Student: What is the target?

Tutor: TonB from Bacteroidota, an energy transducer for outer-membrane transport. The site spans exposed strands, a helix and nearby loops.

Student: The target sequence is MKMKRFWLLGAAFMLLAALPLSAQKEAAKLEKMPEYPGGFEALAKYMSATVKYPDAAVKEKAEGTIMVKFTVEADGSLSNFYTVNEGKPERPDFVLEAVRVAKGMPKWTPAQASGKAVKCEMVLPVKFKLGTP
The starting minibinder is QDEEEFAFLGFEIESPADFQVLLARLAERGFSRASRRRIKHRALRRYRRRQGLSDAEYDLFASYLERQLDAIDLLMGQ

Predicted complex (target, then binder):
């Protein structure tokens, strides 16, 4: 310890200051991004096997991409599902299907920072295009 | 040209997840792979400046986003 130590208040401040520094540890050394088990190939296989084109959307020849945002928790569980649309309306049937598919995913391998598993946000794009198998 | 196309998205990168949204939207709009790589590269450099990414974090994100180009093509049937 050096120089300008905070005497008694400094010790308590160091503990409380560590909390703000810990809150700033969002800048902690990120070492690994979350990963679907088996990687992107396995994720694509899951999507292909699971996504159902809504019947009404087929009839109306509607197409689009739904971006489902979610959190991969430190234990690999998934939470906080919602869609990102920048204020544009989305078809409710596409939204329902995209969220169903996202919620059906297995646990992911979590992100790691400073040698520890940490939660991390991810996005799953769910594309609805006619003519896809 | 890419700058104008990027700007029309009105998109701000505020978290790592926003890169996935950016790449998926560029793919949805029919941007070539080369254009998408260029745009993400510029977005990553801007994000690095704003967030103060370390060299290790930058390398991690750069590598991750290169893989995301492939992942988006696969997931979106490009």
């Amino acid at each position: 310890m050096k120089m300008k130590r905070f005497w008694l208040l400094g010790a308590a401040f160091m503990l409380l200051a560590a909390l703000p520094l810990s809150a700033q540890k969002e800048a902690a050394k990120l070492e690994k991004m979350p990963e679907y088990p088996g990687g992107f190939e396995a994720l694509a296989k899951y999507m292909s096997a699971t996504v159902k084109y809504p019947d009404a959307a087929v009839k109306e020849k509607a197409e689009g991409t739904i971006m489902v945002k979610f959190t991969v928790e430190a234990d690999g569980s998934l939470s906080n599902f919602y869609t990102v649309n920048e204020g544009k309306p989305e078809r409710p049937d596409f939204v329902l299907e995209a969220v169903r598919v996202a919620k059906g995913m297995p646990k992911w391998t979590p992100a790691q920072a400073s040698g520890k598993a940490v939660k991390c946000e991810m996005v799953l794009p769910v594309k609805f295009k006619l003519g896809t198998p | 040209q890419d700058e104008e196309e990027f700007a029309f998205l009105g998109f701000e990168i505020e978290s790592p997840a926003d890169f996935q949204v950016l790449l998926a939207r560029l793919a949805e709009r029919g941007f070539s792979r080369a254009s998408r790589r260029r745009i993400k590269h510029r977005a990553l450099r801007r994000y690095r400046r704003r967030q103060g990414l370390s060299d290790a974090e930058y390398d991690l994100f750069a590598s991750y986003l290169e893989r995301q180009l492939d992942a988006i093509d696969l997931l979106m049937g490009q």

Tutor: Its helix 2 lies against the strands, while helix 4 reaches the target's helix and a loop. Every structure and outcome here is computed, not measured.

Student: The first round is E28Q, where the binder's Glu28 touches the target's Thr65. Weaker or stronger partner?

Tutor: Much weaker, it is predicted. Gln28 still meets Thr65, but binder Arg25 loses its hydrogen bond to the target's Val84 backbone. The contacts hardly explain so large a drop.

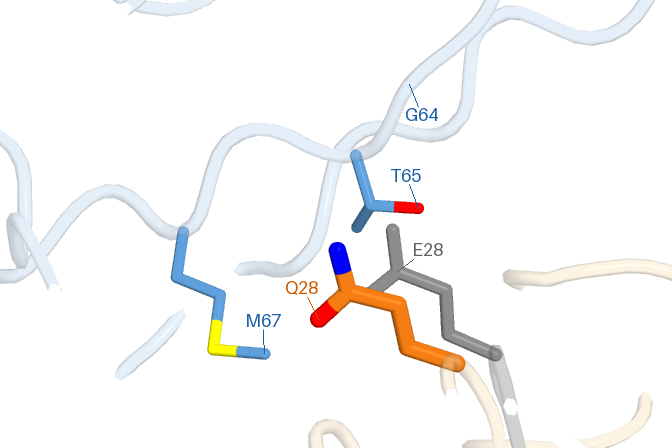
E28Q near the target's Thr65 and Met67, with the old side chain gray, the new one orange and target residues blue. In every panel, a dashed line is a polar contact in that particular model; a bond that most other predictions lack is treated as absent in the text.

Student: Next is Q20I/R67F/L74T. Gln20 hydrogen-bonds to the target's Val123 backbone, Arg67 grazes Phe40, and Leu74 touches Ala44. Worth it?

Tutor: Probably not; predicted binding falls sharply. Phe67 and Thr74 meet Phe40, but the binder shifts. Isoleucine cannot make Gln20's hydrogen bond, which may contribute.

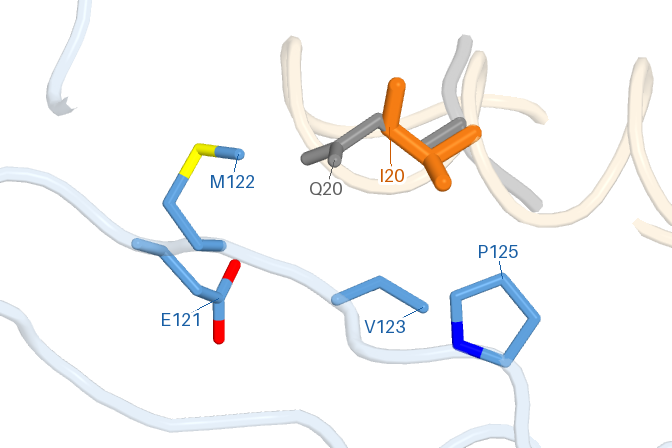
Q20I near the target's Met122, Val123 and Pro125.

Student: In S15A/A17G/L75H, Ser15 skims the target's Lys69 and Glu121, Ala17 touches Glu121 and Met122, and Leu75 sits against Leu43, Ala44 and Pro125. Is binding lower or higher?

Tutor: Far lower in the prediction, with no reliable placement. Histidine may suit that greasy patch poorly, and glycine may loosen helix 2.

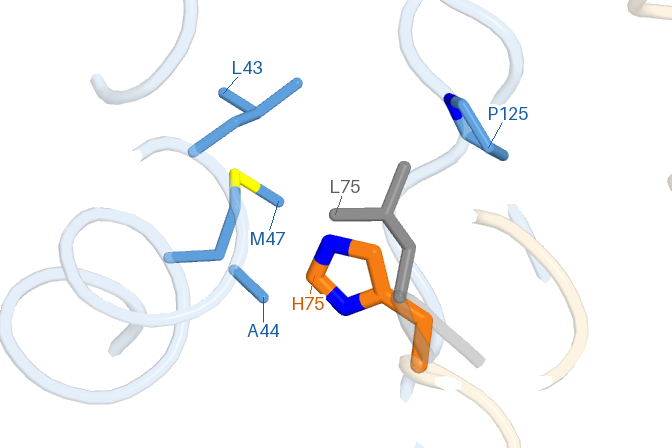
L75H, overlaid on the baseline pose, near the target's Leu43, Ala44 and Pro125.

Student: Gln68 rests on the target's Phe40. Would Q68N help or hurt?

Tutor: It is expected to hurt. The shorter Asn68 still touches Phe40, and binder Arg67 joins it, so the contacts offer no clear reason.

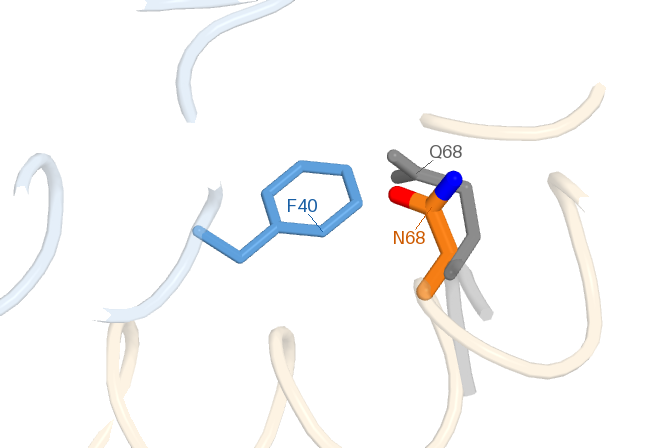
Q68N beside the target's Phe40.

Student: Leu60 lies on the target's Leu30 and Glu31. Is L60F an improvement or a liability?

Tutor: It improves predicted binding and becomes the baseline. Phe60 also reaches Lys32 and Met33, although binder Phe61 gives up Met33. The broad ring probably covers this loop better.

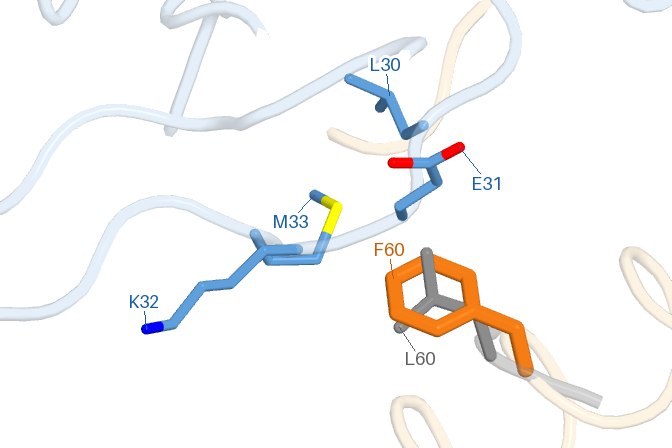
L60F against the target's Leu30, Glu31, Lys32 and Met33.

Student: Arg25 now hydrogen-bonds to the backbone of the target's Thr65 and Val84, touches Met67 and salt-bridges Glu86. Would R25I outcompete the baseline?

Tutor: No, it is predicted to lose. Ile25 touches Met67 and Glu86 but has no charge or side-chain donors, the likely cost.

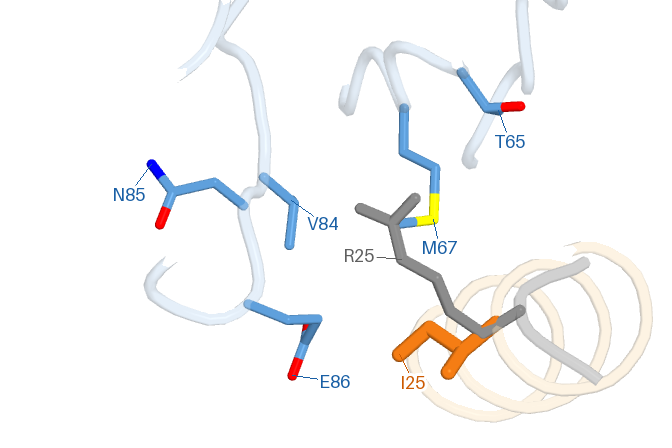
R25I near the target's Thr65, Met67, Val84 and Glu86.

Student: Q20V/R25D/Y64A changes Arg25, the Gln20 that bonds to the target's Val123, and Tyr64, which rests on Met33. Weaker or stronger?

Tutor: Much weaker, the prediction suggests. Val20 and Ala64 keep nonpolar contact, but the backbone bonds from positions 20 and 25 vanish. Asp25 also brings negative charge toward the target's Glu86, plausibly adding to the loss.

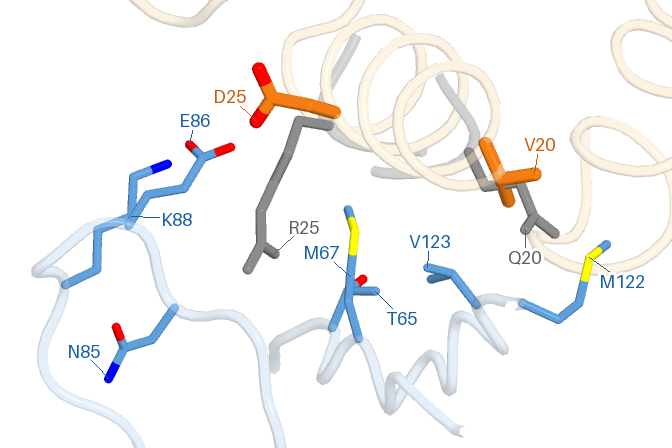
R25D and Q20V near the target's Met67, Glu86, Met122 and Val123.

Student: Consider A17S/Y64W/M76L. Ala17 touches the target's Glu121 and Met122, Tyr64 touches Met33, and Met76 meets Thr65, Pro125 and Lys127. Worth it?

Tutor: Probably, yes. A gain is predicted, and all three swaps join the baseline. Ser17 adds a hydrogen bond to Glu121, and Trp64 spans Met33 and Met122. Leu76 drops Thr65 but keeps Pro125 and a backbone bond to Lys127. The added bond and larger ring may both help, though neither is isolated.

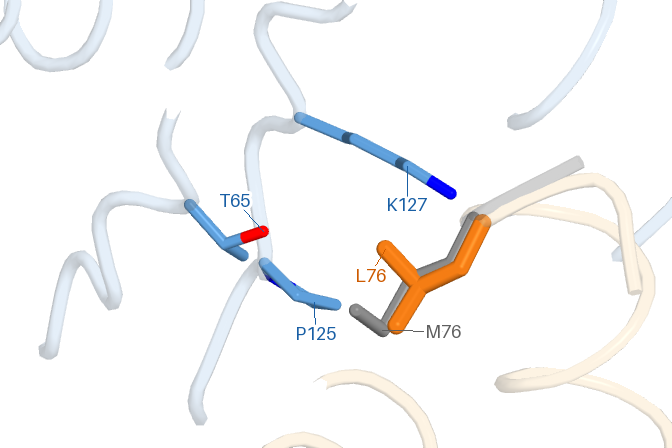
M76L near the target's Thr65, Pro125 and Lys127.

Student: Ala71 touches the target's Phe40. Is binding lower or higher after A71L?

Tutor: Essentially the same, as modelled, so Ala71 stays. Leu71 gains the target's Leu43 while binder Leu75 loses it, and other contacts slip. The bulk seems merely to redistribute packing.

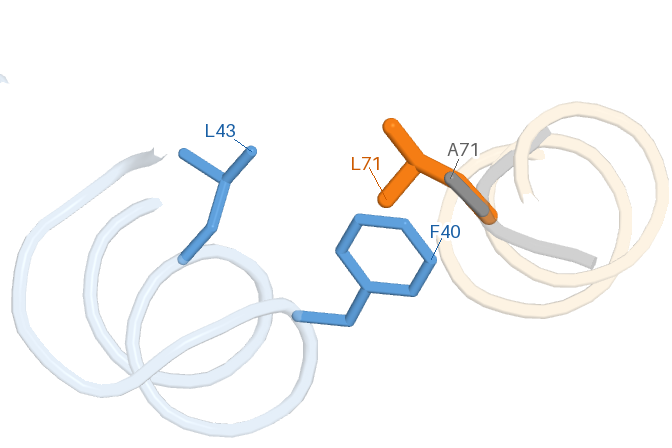
A71L beside the target's Phe40 and Leu43.

Student: R25K/F60L/W64F alters Arg25's polar network, Phe60 on the target's loop, and Trp64 on both methionines. Help or hurt?

Tutor: It is predicted to hurt badly, and the binder moves. Lys25 keeps the Glu86 salt bridge without the backbone bonds, Leu60 loses Met33, and Phe64 retains both methionines. Charge alone may not replace arginine, though undoing L60F probably costs too.

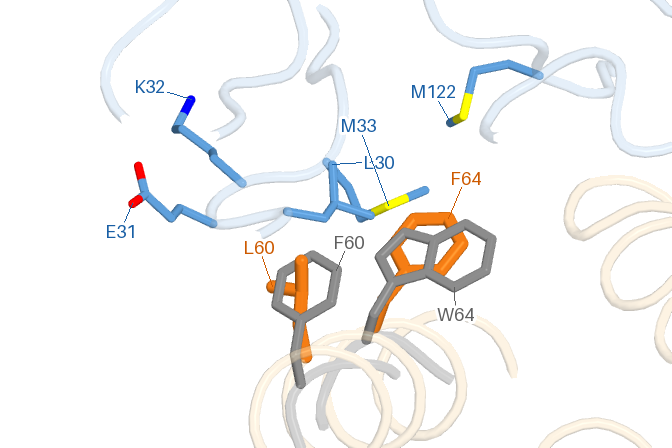
F60L and W64F near the target's Leu30, Met33 and Met122.

Student: In F11Q/A24Y/Q68W, Phe11 touches the target's Glu86, Ala24 touches Met67, and Gln68 now lacks a stable partner. Improvement or liability?

Tutor: A large predicted liability. Gln11 loses contact, while Tyr24 bonds to the target's Val123 backbone and Trp68 reaches Phe40. The bulky rings may force the accompanying shift, in which Arg25 releases Val84.

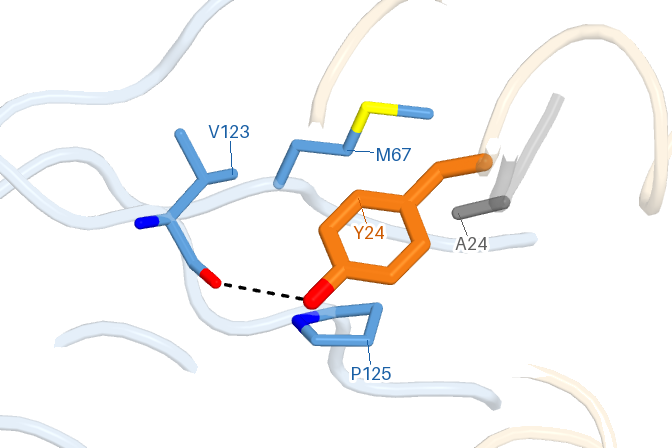
A24Y near the target's Met67, Val123 and Pro125.

Student: F11Y/R25Y/L75Y replaces two partners of the target's Glu86, plus Leu75 on Leu43, Ala44 and Pro125. Would it outcompete the baseline?

Tutor: No, it is expected to lose heavily. Tyr11 disengages, Tyr25 only brushes Met67, and Tyr75 moves to Phe40, Met47, Val126 and the Lys127 backbone. In this altered pose, the new contacts apparently cannot replace the old.

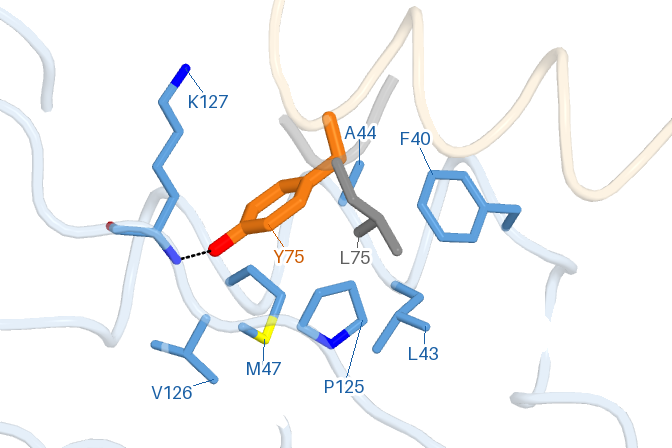
L75Y near the target's Phe40, Met47, Val126 and Lys127.

Student: A24G/R25W/L74I changes both neighbours on the target's Met67, and Leu74, now against Phe40, Glu41 and Ala44. Weaker or stronger?

Tutor: Predicted to be far weaker, with no dependable pose. Tryptophan cannot form arginine's salt bridge and glycine may destabilize the helix, but these are guesses.

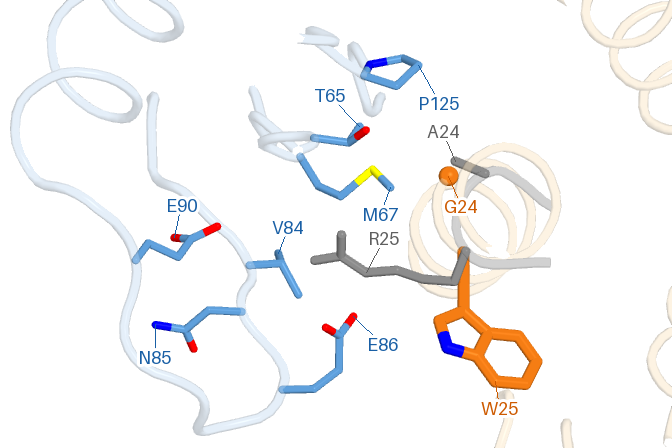
R25W and A24G, overlaid on the baseline pose, near the target's Met67, Val84 and Glu86.

Student: Take A24E/A71V/L76Q. Ala24 touches the target's Met67, Ala71 touches Phe40, and Leu76 holds Pro125 and Lys127. Worth it?

Tutor: Probably not; a steep fall is predicted. Glu24 salt-bridges Lys127 and Val71 keeps Phe40, but the binder shifts and Gln76 detaches. Losing that nonpolar anchor may outweigh the new charge pair.

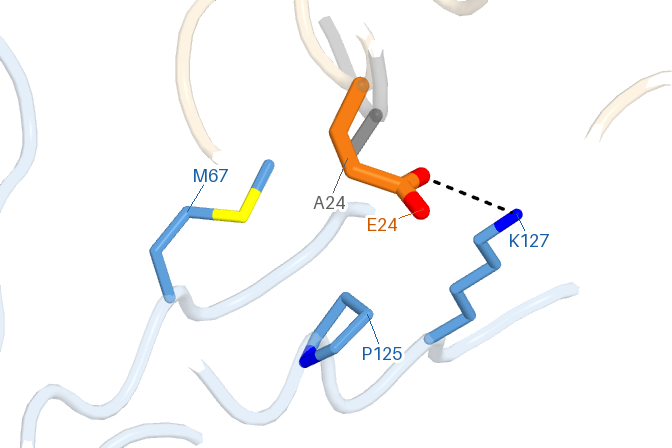
A24E near the target's Met67, Pro125 and Lys127.

Student: With P16Y/R25Q/F61W, Pro16 grazes the target's Met33, Arg25 has its network, and Phe61 touches Leu30. Lower or higher?

Tutor: Predicted binding is much lower. Tyr16 gains Ala27, Leu30 and Met33, but Trp61 leaves Leu30 and Gln25 keeps only Met67. The missing polar bonds are a likely contributor.

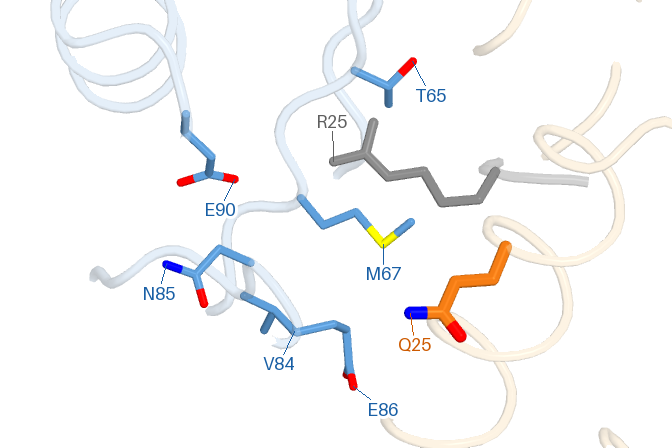
R25Q near the target's Met67, Val84 and Glu86.

Student: D18H/R25F/L74A changes the salt bridges to the target's Lys69 and Glu86, and Leu74 on its helix. Help or hurt?

Tutor: Hurt, greatly, by prediction. His18 and Phe25 hardly reach the target, and Ala74 retains only Phe40. Losing both bridges and some packing probably adds up.

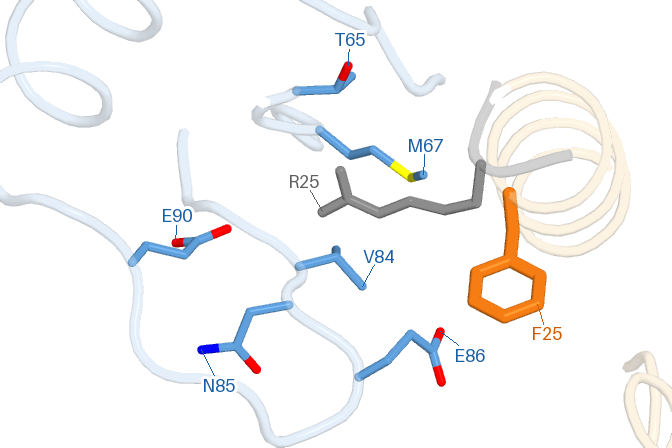
R25F near the target's Met67, Val84 and Glu86.

Student: Which design is best overall?

Tutor: The one carrying A17S/L60F/Y64W/M76L, with a confidently modelled interface and far better predicted binding than the start.
Its sequence is QDEEEFAFLGFEIESPSDFQVLLARLAERGFSRASRRRIKHRALRRYRRRQGLSDAEYDFFASWLERQLDAIDLLLGQ

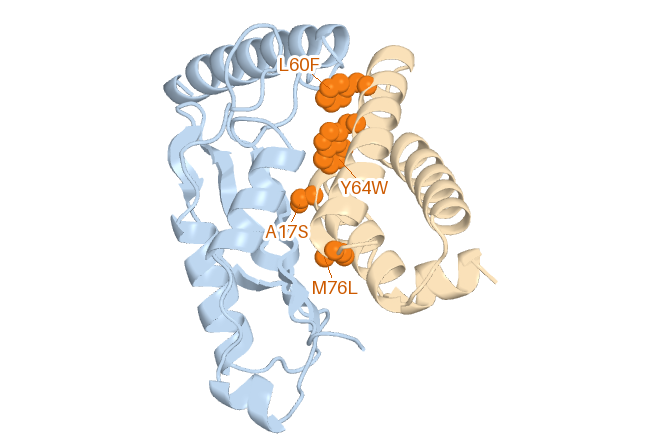
The final complex, with the target pale blue, the binder pale orange and changed side chains as orange spheres.

Student: So what does this target want?

Tutor: On binder helix 2, the predictions favor polar side chains: Arg25 for the target's Glu86 and nearby backbone, Gln20 for the Val123 backbone, Asp18 for Lys69 and Ser17 for Glu121, with a small Ala24 against Met67. On helix 4, they favor aromatics at 60, 61 and 64 over the target's Leu30, Met33 and Met122, and leucines at 74 to 76 against its helix and Pro125.

They argue against replacing Arg25, neutralizing Glu28 or shortening Gln68, and extra bulk at 71 brings no predicted gain. Helix glycines, large residues at 24 and polar ones at 74 to 76 also look unfavorable, though that evidence comes only from combined swaps.